Substitution variants of a nanobody against ligand-binding protein SH3

The target was ligand-binding protein SH3, possibly a single domain of it: MNYIVTTAHRSEFPHPITLRRGQALVVGERYEGPEGWDDWFLCEAEGQHPGFVPAPVIGRDAQGGAFATEDYCARELDVDPGQLLRGQRTLNGWAWCVPEAGDPGWVPLEKVRVVE

The starting nanobody, numbered sequentially like the target, was: QVQLQESGGGLVQAGGSLRLSCAASERTLPLFTVGWYRQAPGKEREFVATITPKGNTNYADSVKGRFTISRDNAKNTVYLQMNSLKPEDTAVYYCAAKLRFRGREKEYWGQGTQVTVSS

Modelled complex:
């Protein structure tokens, strides 16, 4: 999915939490998203700054311990109107995007428009 | 759910210095914009300083050049260094932590610490 940025976005969190599949989590306070089904949890993981993790990335083992169900990086992109992005997936109202230069990261869907 | 505890207040003579600390009960404080506010007797609470998760700072004009806000994320603590104190800096100083994510806001306040500057 190709996007054009319509509204500037700036990341607020300088140290995005980065998880490998199976990594243990401490799951904290729930943050209900604006649509009610796009929950986020404030999580901690060993060697990481705390960060928001979407509910689909959080699993529980047989002992009730929380873990990451997949690799996940919370990095957000800084983008300006008119920039073109290649979206790879969506999750909880965000798109994981590849910019023309730099590393991929999340952009809020409300700040982009689909092109092509 | 986040509890904030201020410390470091007290009585100091004009021209002196104090360092206030704001410690949080949760290790999530690094995600918050943390600020210091003060309320003098008979006055409304006023903004003093803020520091964002990225480390950007902002100060009230009345304290610029004299006060410095900083954070130590490893200790889950925010500091206010107050230099060249004046009697008009006398107030109860409050720490507040604000987190905004996806249109939701959470805001927590400490109970305050008294700073008294004598002439």
């Amino acid at each position: 999915m190709n996007y054009i940025v319509t509204t500037a976005h700036r990341s607020e969190f300088p140290h995005p939490i980065t998880l490998r599949r199976g990594q243990a989590l401490v799951v904290g306070e729930r943050y209900e998203g604006p649509e009610g089904w796009d929950d986020w949890f404030l999580c901690e993981a060993e060697g990481q700054h705390p960060g928001f993790v979407p509910a689909p990335v959080i699993g529980r083992d047989a002992q009730g311990g929380a873990f990451a169900t997949e690799d996940y990086c919370a990095r957000e992109l800084d983008v300006d109107p008119g920039q073109l992005l290649r979206g790879q997936r969506t999750l909880n109202g965000w798109a994981w995007c590849v910019p023309e230069a730099g590393d991929p990261g999340w952009v809020p869907l409300e700040k982009v428009r689909v092109v092509e | 759910q986040v509890q904030l505890q201020e410390s470091g207040g007290g009585l100091v003579q004009a021209g002196g210095s104090l360092r206030l600390s704001c410690a949080a009960s949760e290790r999530t404080l690094p995600l918050f914009t943390v600020g210091w506010y003060r309320q003098a007797p008979g006055k409304e609470r006023e903004f003093v300083a803020t520091i964002t998760p990225k480390g950007n700072t902002n100060y009230a004009d009345s304290v610029k050049g004299r006060f410095t806000i900083s954070r130590d994320n490893a200790k889950n603590t925010v500091y206010l260094q107050m230099n060249s104190l004046k009697p008009e800096d006398t107030a109860v100083y409050y720490c507040a932590a604000k987190l905004r994510f996806r249109g939701r806001e959470k805001e927590y306040w400490g109970q305050g610490t008294q700073v008294t500057v004598s002439s």

All complex structures were predicted, and effects on binding were assessed by scoring their interfaces rather than by experiment.

The first variant, F32→Y in CDR1, was predicted to improve binding and became the baseline. The phenylalanine had only grazed target Y31, whereas the tyrosine, with its added hydroxyl, formed a hydrogen bond to target E29. Binder L99 also came to rest on target L42, and binder K106 gained a hydrogen bond to the backbone of target R30.

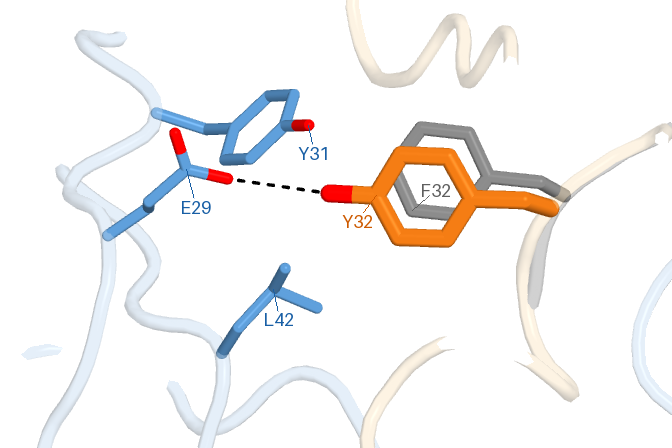
F32→Y with target E29, Y31 and L42, showing the old side chain in gray, the new one in orange and target residues in blue. Dashes in these pictures mark polar contacts in a single prediction; the text goes by what most predictions agree on, which may be fewer bonds.

With F101→N in CDR3, the modelled interface improved, and the change was carried forward. The smaller, polar asparagine lay against the same aromatic residues as the phenylalanine: target Y31, W40 and F52. Elsewhere, binder P53 met target F13, binder R102 moved from target W94 to P34, and binder R104 exchanged a hydrogen bond to the backbone of target E32 for a salt bridge with that residue. The benefit may therefore have come from adjustments in the surrounding loops.

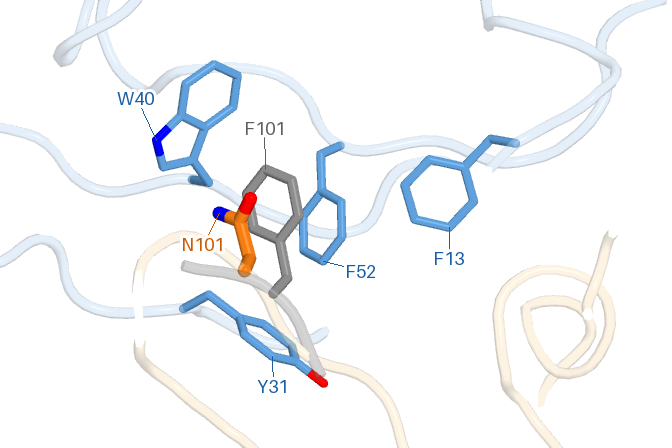
F101→N with target F13, Y31, W40 and F52.

The predicted effect of Y32→G was strongly negative. In the baseline, the tyrosine now leaned on target L42; with glycine, no reliable complex was obtained. Removing the ring probably both left a gap and loosened CDR1.

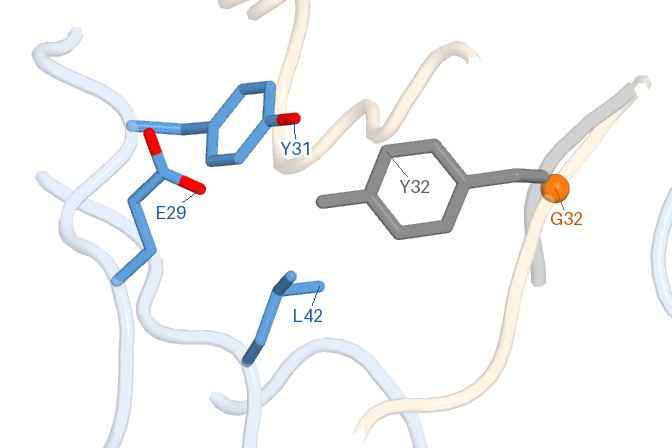
Y32→G, superimposed on the baseline pose, with target E29, Y31 and L42.

N101→V was far inferior by the score. The asparagine had touched target Y31, W40 and F52, but the valine variant could not be placed with confidence. Hydrophobicity alone was apparently insufficient for this aromatic patch, and branching close to the backbone may have distorted the loop.

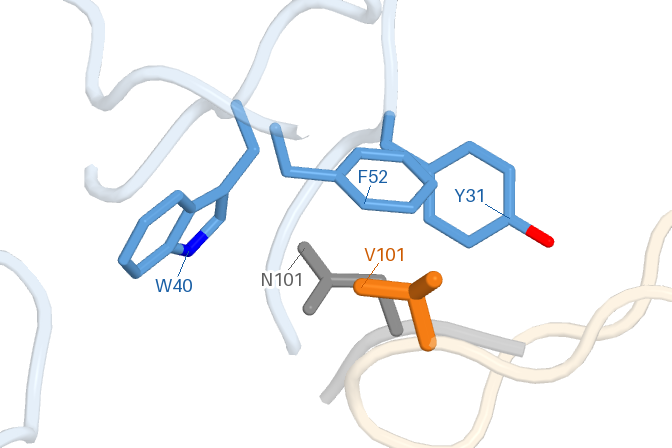
N101→V with target Y31, W40 and F52.

In CDR2, P53→L was predicted to diminish binding sharply. The proline had rested against target F13, and its replacement left the binding geometry uncertain. A compact ring that also restrains the backbone may fit there better than a longer, flexible side chain.

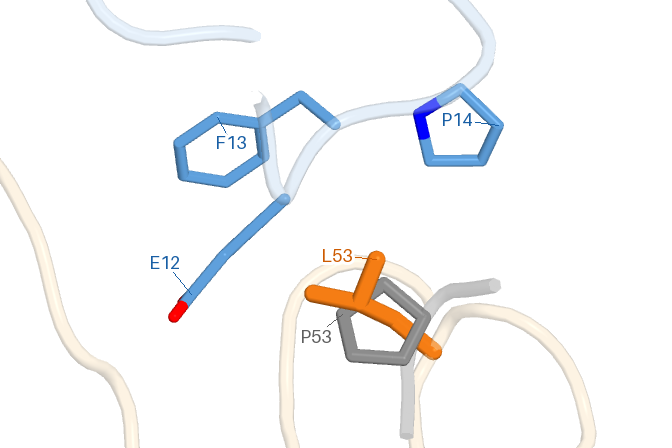
P53→L with target E12, F13 and P14.

The modelled interface deteriorated with N101→W. Tryptophan retained the contacts with target Y31, W40 and F52 and also reached target F13 and W94. However, binder R102 and R104 lost their salt bridges to target D38 and E32, respectively, gaining instead a contact with target W94 and a hydrogen bond to the target E32 backbone. The broader aromatic contact apparently did not repay the cost of accommodating so large a ring.

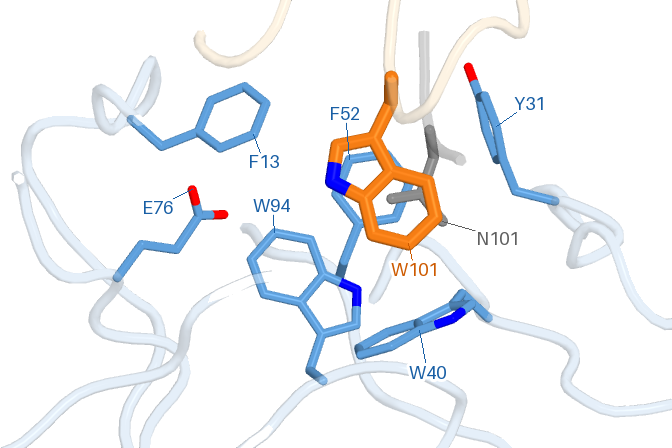
N101→W with target F13, Y31, W40, F52 and W94.

K106→R in CDR3 was predicted to impair binding severely. Like lysine, arginine lay against target E29 and Y31, formed a salt bridge with the former and bonded to the backbone of target R30. Farther away, binder Y32 left target L42, while binder R102 lost its salt bridge to target D38 and met target W94. The bulkier charged group may have shifted the binder, although the local contacts did not explain so large a decline.

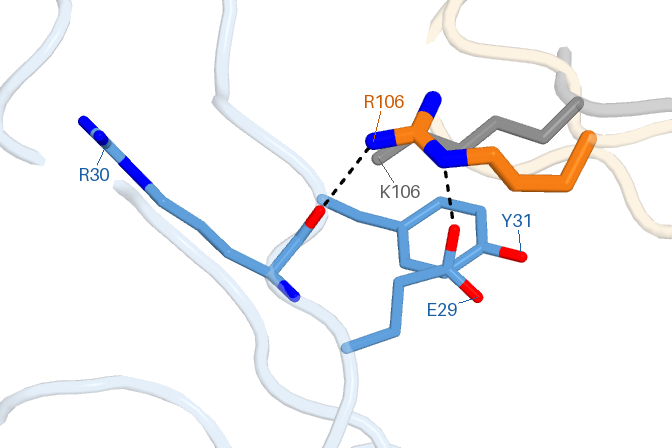
K106→R with target E29, R30 and Y31.

For R102→N, the predicted effect was large and negative. The arginine had contacted target P34, paired with target D38 and bonded to the backbone of target N92. Asparagine, which gave no dependable pose, presumably lacked the reach and charge to do the same.

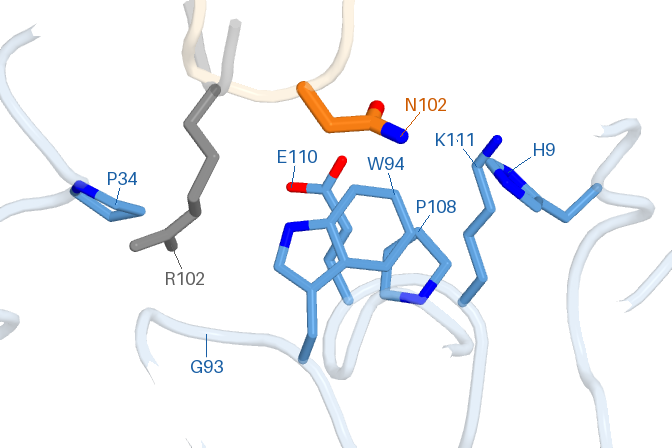
R102→N with target P34, W94, P108 and E110.

The CDR1 variant L31→Y was greatly inferior by the score. The leucine had nestled against target F13, P50 and G51, whereas the variant had no well-defined placement. This largely nonpolar site may have lacked room for a rigid ring tipped with a hydroxyl.

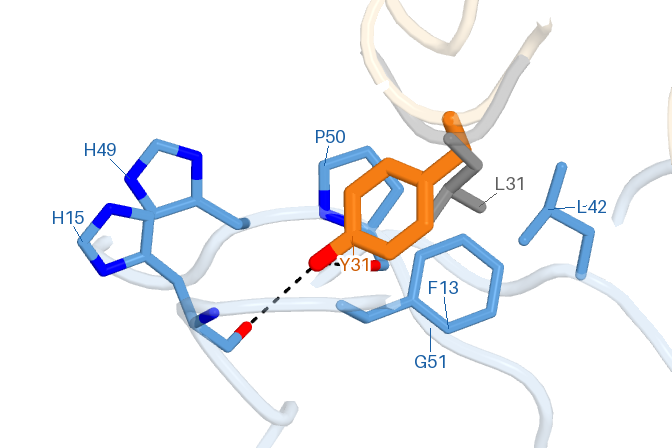
Binder L31→Y with target F13, L42, P50 and G51.

Y108→H, at the end of CDR3, was predicted to diminish binding. Histidine preserved the tyrosine's hydrogen bond to target E29, and binder R104 gained one to the backbone of target E32. These contacts offered no clear reason for the result.

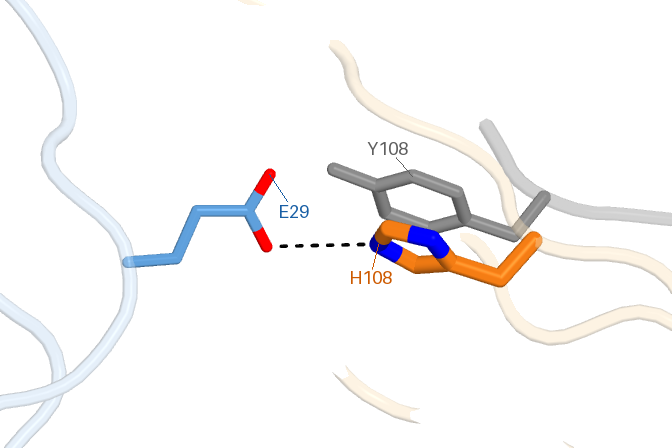
Y108→H with target E29.

R104→E was predicted to boost binding and was adopted into the baseline. The arginine had lain on target Y31 and formed a salt bridge with target E32; the glutamate instead bonded to the backbone of that E32, bringing like charges close together. Binder R102 gave up its bonds to target D38 and N92 and settled against target W94 and P108, while binder N101 lost contact with target W40. Because the local charge pairing looked unfavorable, the gain may have arisen from this rearrangement of CDR3.

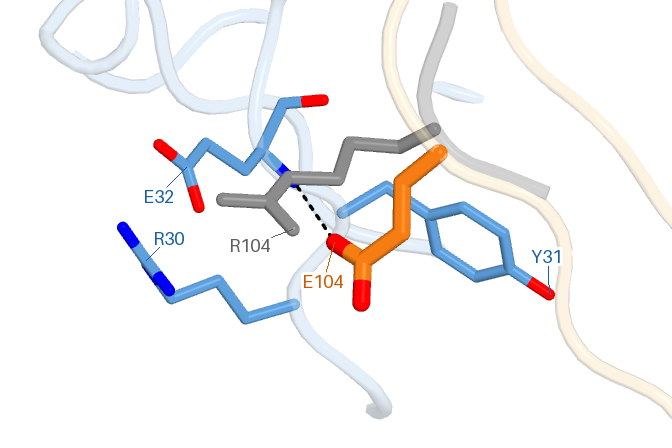
R104→E with target R30, Y31 and E32.

With R100→N, the modelled interface deteriorated greatly. Neither side chain touched the target consistently, but binder R102 lost its contact with target P108. Position 100 may thus have acted indirectly, through the shape or charge of CDR3.

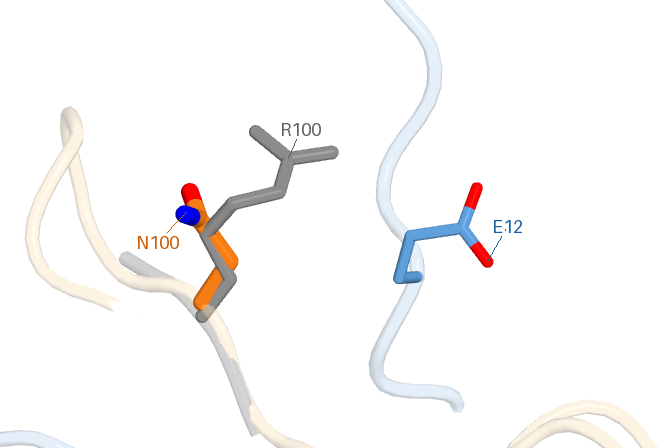
R100→N with target E12.

G103→D had a strongly negative predicted effect. The glycine had only brushed target E32, G33 and P34, and the aspartate variant yielded no trustworthy complex. A side chain here may have hindered the turn of the loop, with repulsion from target E32 as a possible further cost.

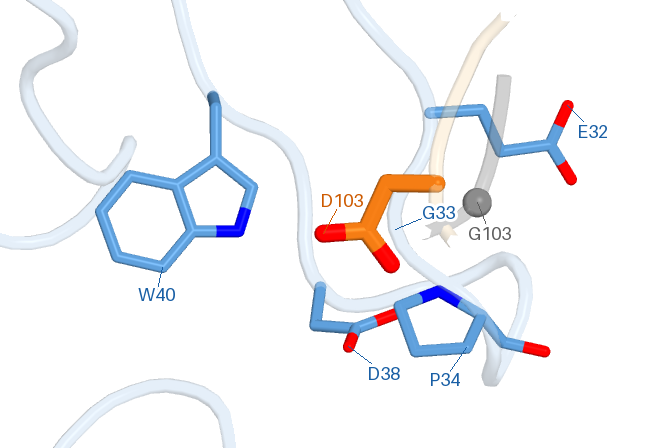
G103→D, superimposed on the baseline pose, with target E32, G33, P34 and D38.

At the same position, G103→M was far inferior by the score. Methionine lay against target P34, which binder R102 no longer touched, and a restored hydrogen bond from binder Y32 to target E29 did not compensate. That both an acidic and a nonpolar residue fared poorly suggested a need for the small size or backbone freedom of glycine.

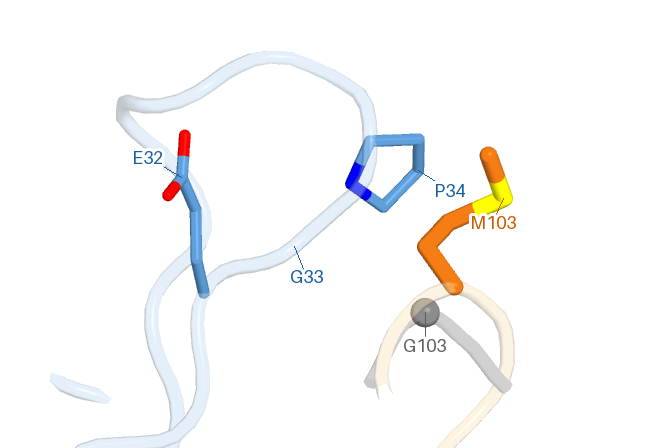
G103→M with target E32, G33 and P34.

K54→R in CDR2 was predicted to impair binding substantially. The lysine had run alongside target E12 and bonded to the backbone of target S11, but the arginine variant could not be positioned reliably. Since the charge was unchanged, the size or bonding geometry of the side-chain tip probably mattered.

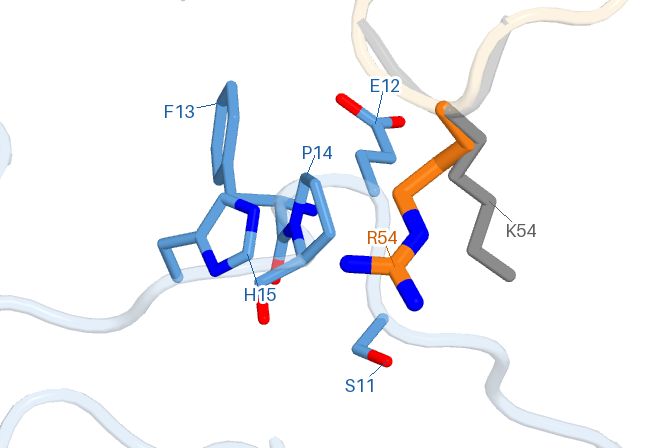
K54→R, superimposed on the baseline pose, with target S11, E12, F13 and P14.

The predicted effect of R100→K was essentially neutral, and the baseline kept its arginine. Lysine likewise made no persistent target contact, and the only addition was closer packing of binder R27 against target E44. Set beside the asparagine variant, this suggested that a long, positively charged side chain was what position 100 required.

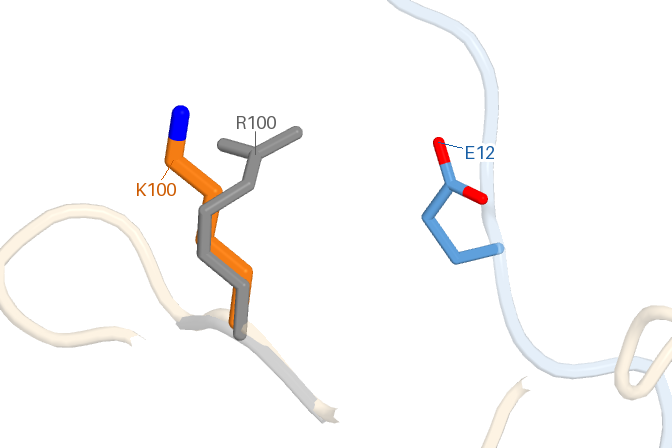
R100→K with target E12.

The best design overall carried F32→Y/F101→N/R104→E. It was far superior to the starting nanobody by the score, and its interface was predicted with moderate confidence. Its sequence was: QVQLQESGGGLVQAGGSLRLSCAASERTLPLYTVGWYRQAPGKEREFVATITPKGNTNYADSVKGRFTISRDNAKNTVYLQMNSLKPEDTAVYYCAAKLRNRGEEKEYWGQGTQVTVSS

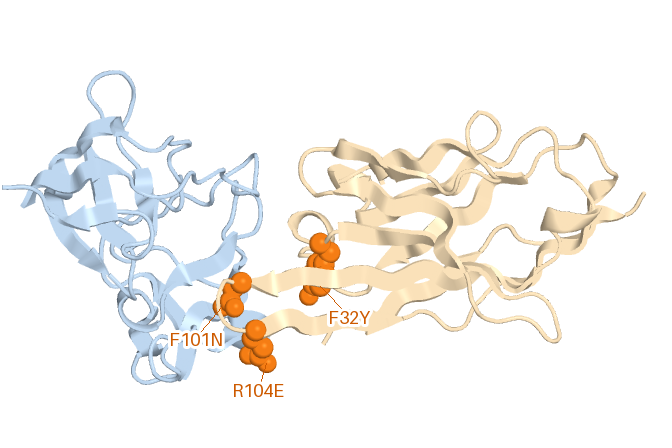
The final complex, with the target in pale blue, the binder in pale orange and the side chains changed by F32→Y/F101→N/R104→E as orange spheres.

Taken together, the predictions favored a binder that covered the nonpolar surface formed by target F13, Y31, L42, P50 and F52 with closely fitting side chains. Binder T28, L31, Y32, P53, L99 and N101 served this role, although T28 and L99 were not varied. Leucine was preferred at binder position 31, tyrosine at 32 and proline at 53. At 101, the small, polar asparagine outranked phenylalanine, tryptophan and valine despite its aromatic surroundings.

Around this core, the predictions favored basic and hydrogen-bonding residues facing the target's glutamates. Binder K54 met target E12, binder K106 and Y108 engaged target E29, and the unvaried binder R27 paired with target E44. Binder R102 lay across target P34, W94 and P108 and paired with target E110. CDR3 also scored best with arginine or lysine at 100, glycine at 103 and glutamate at 104, the last showing that charge matching alone was an incomplete guide. The changes to avoid, by these predictions, were added bulk at binder positions 31, 53 and 103, loss of the ring at 32, a short neutral residue at 100 or 102, histidine at 108, and arginine in place of lysine at 54 or 106.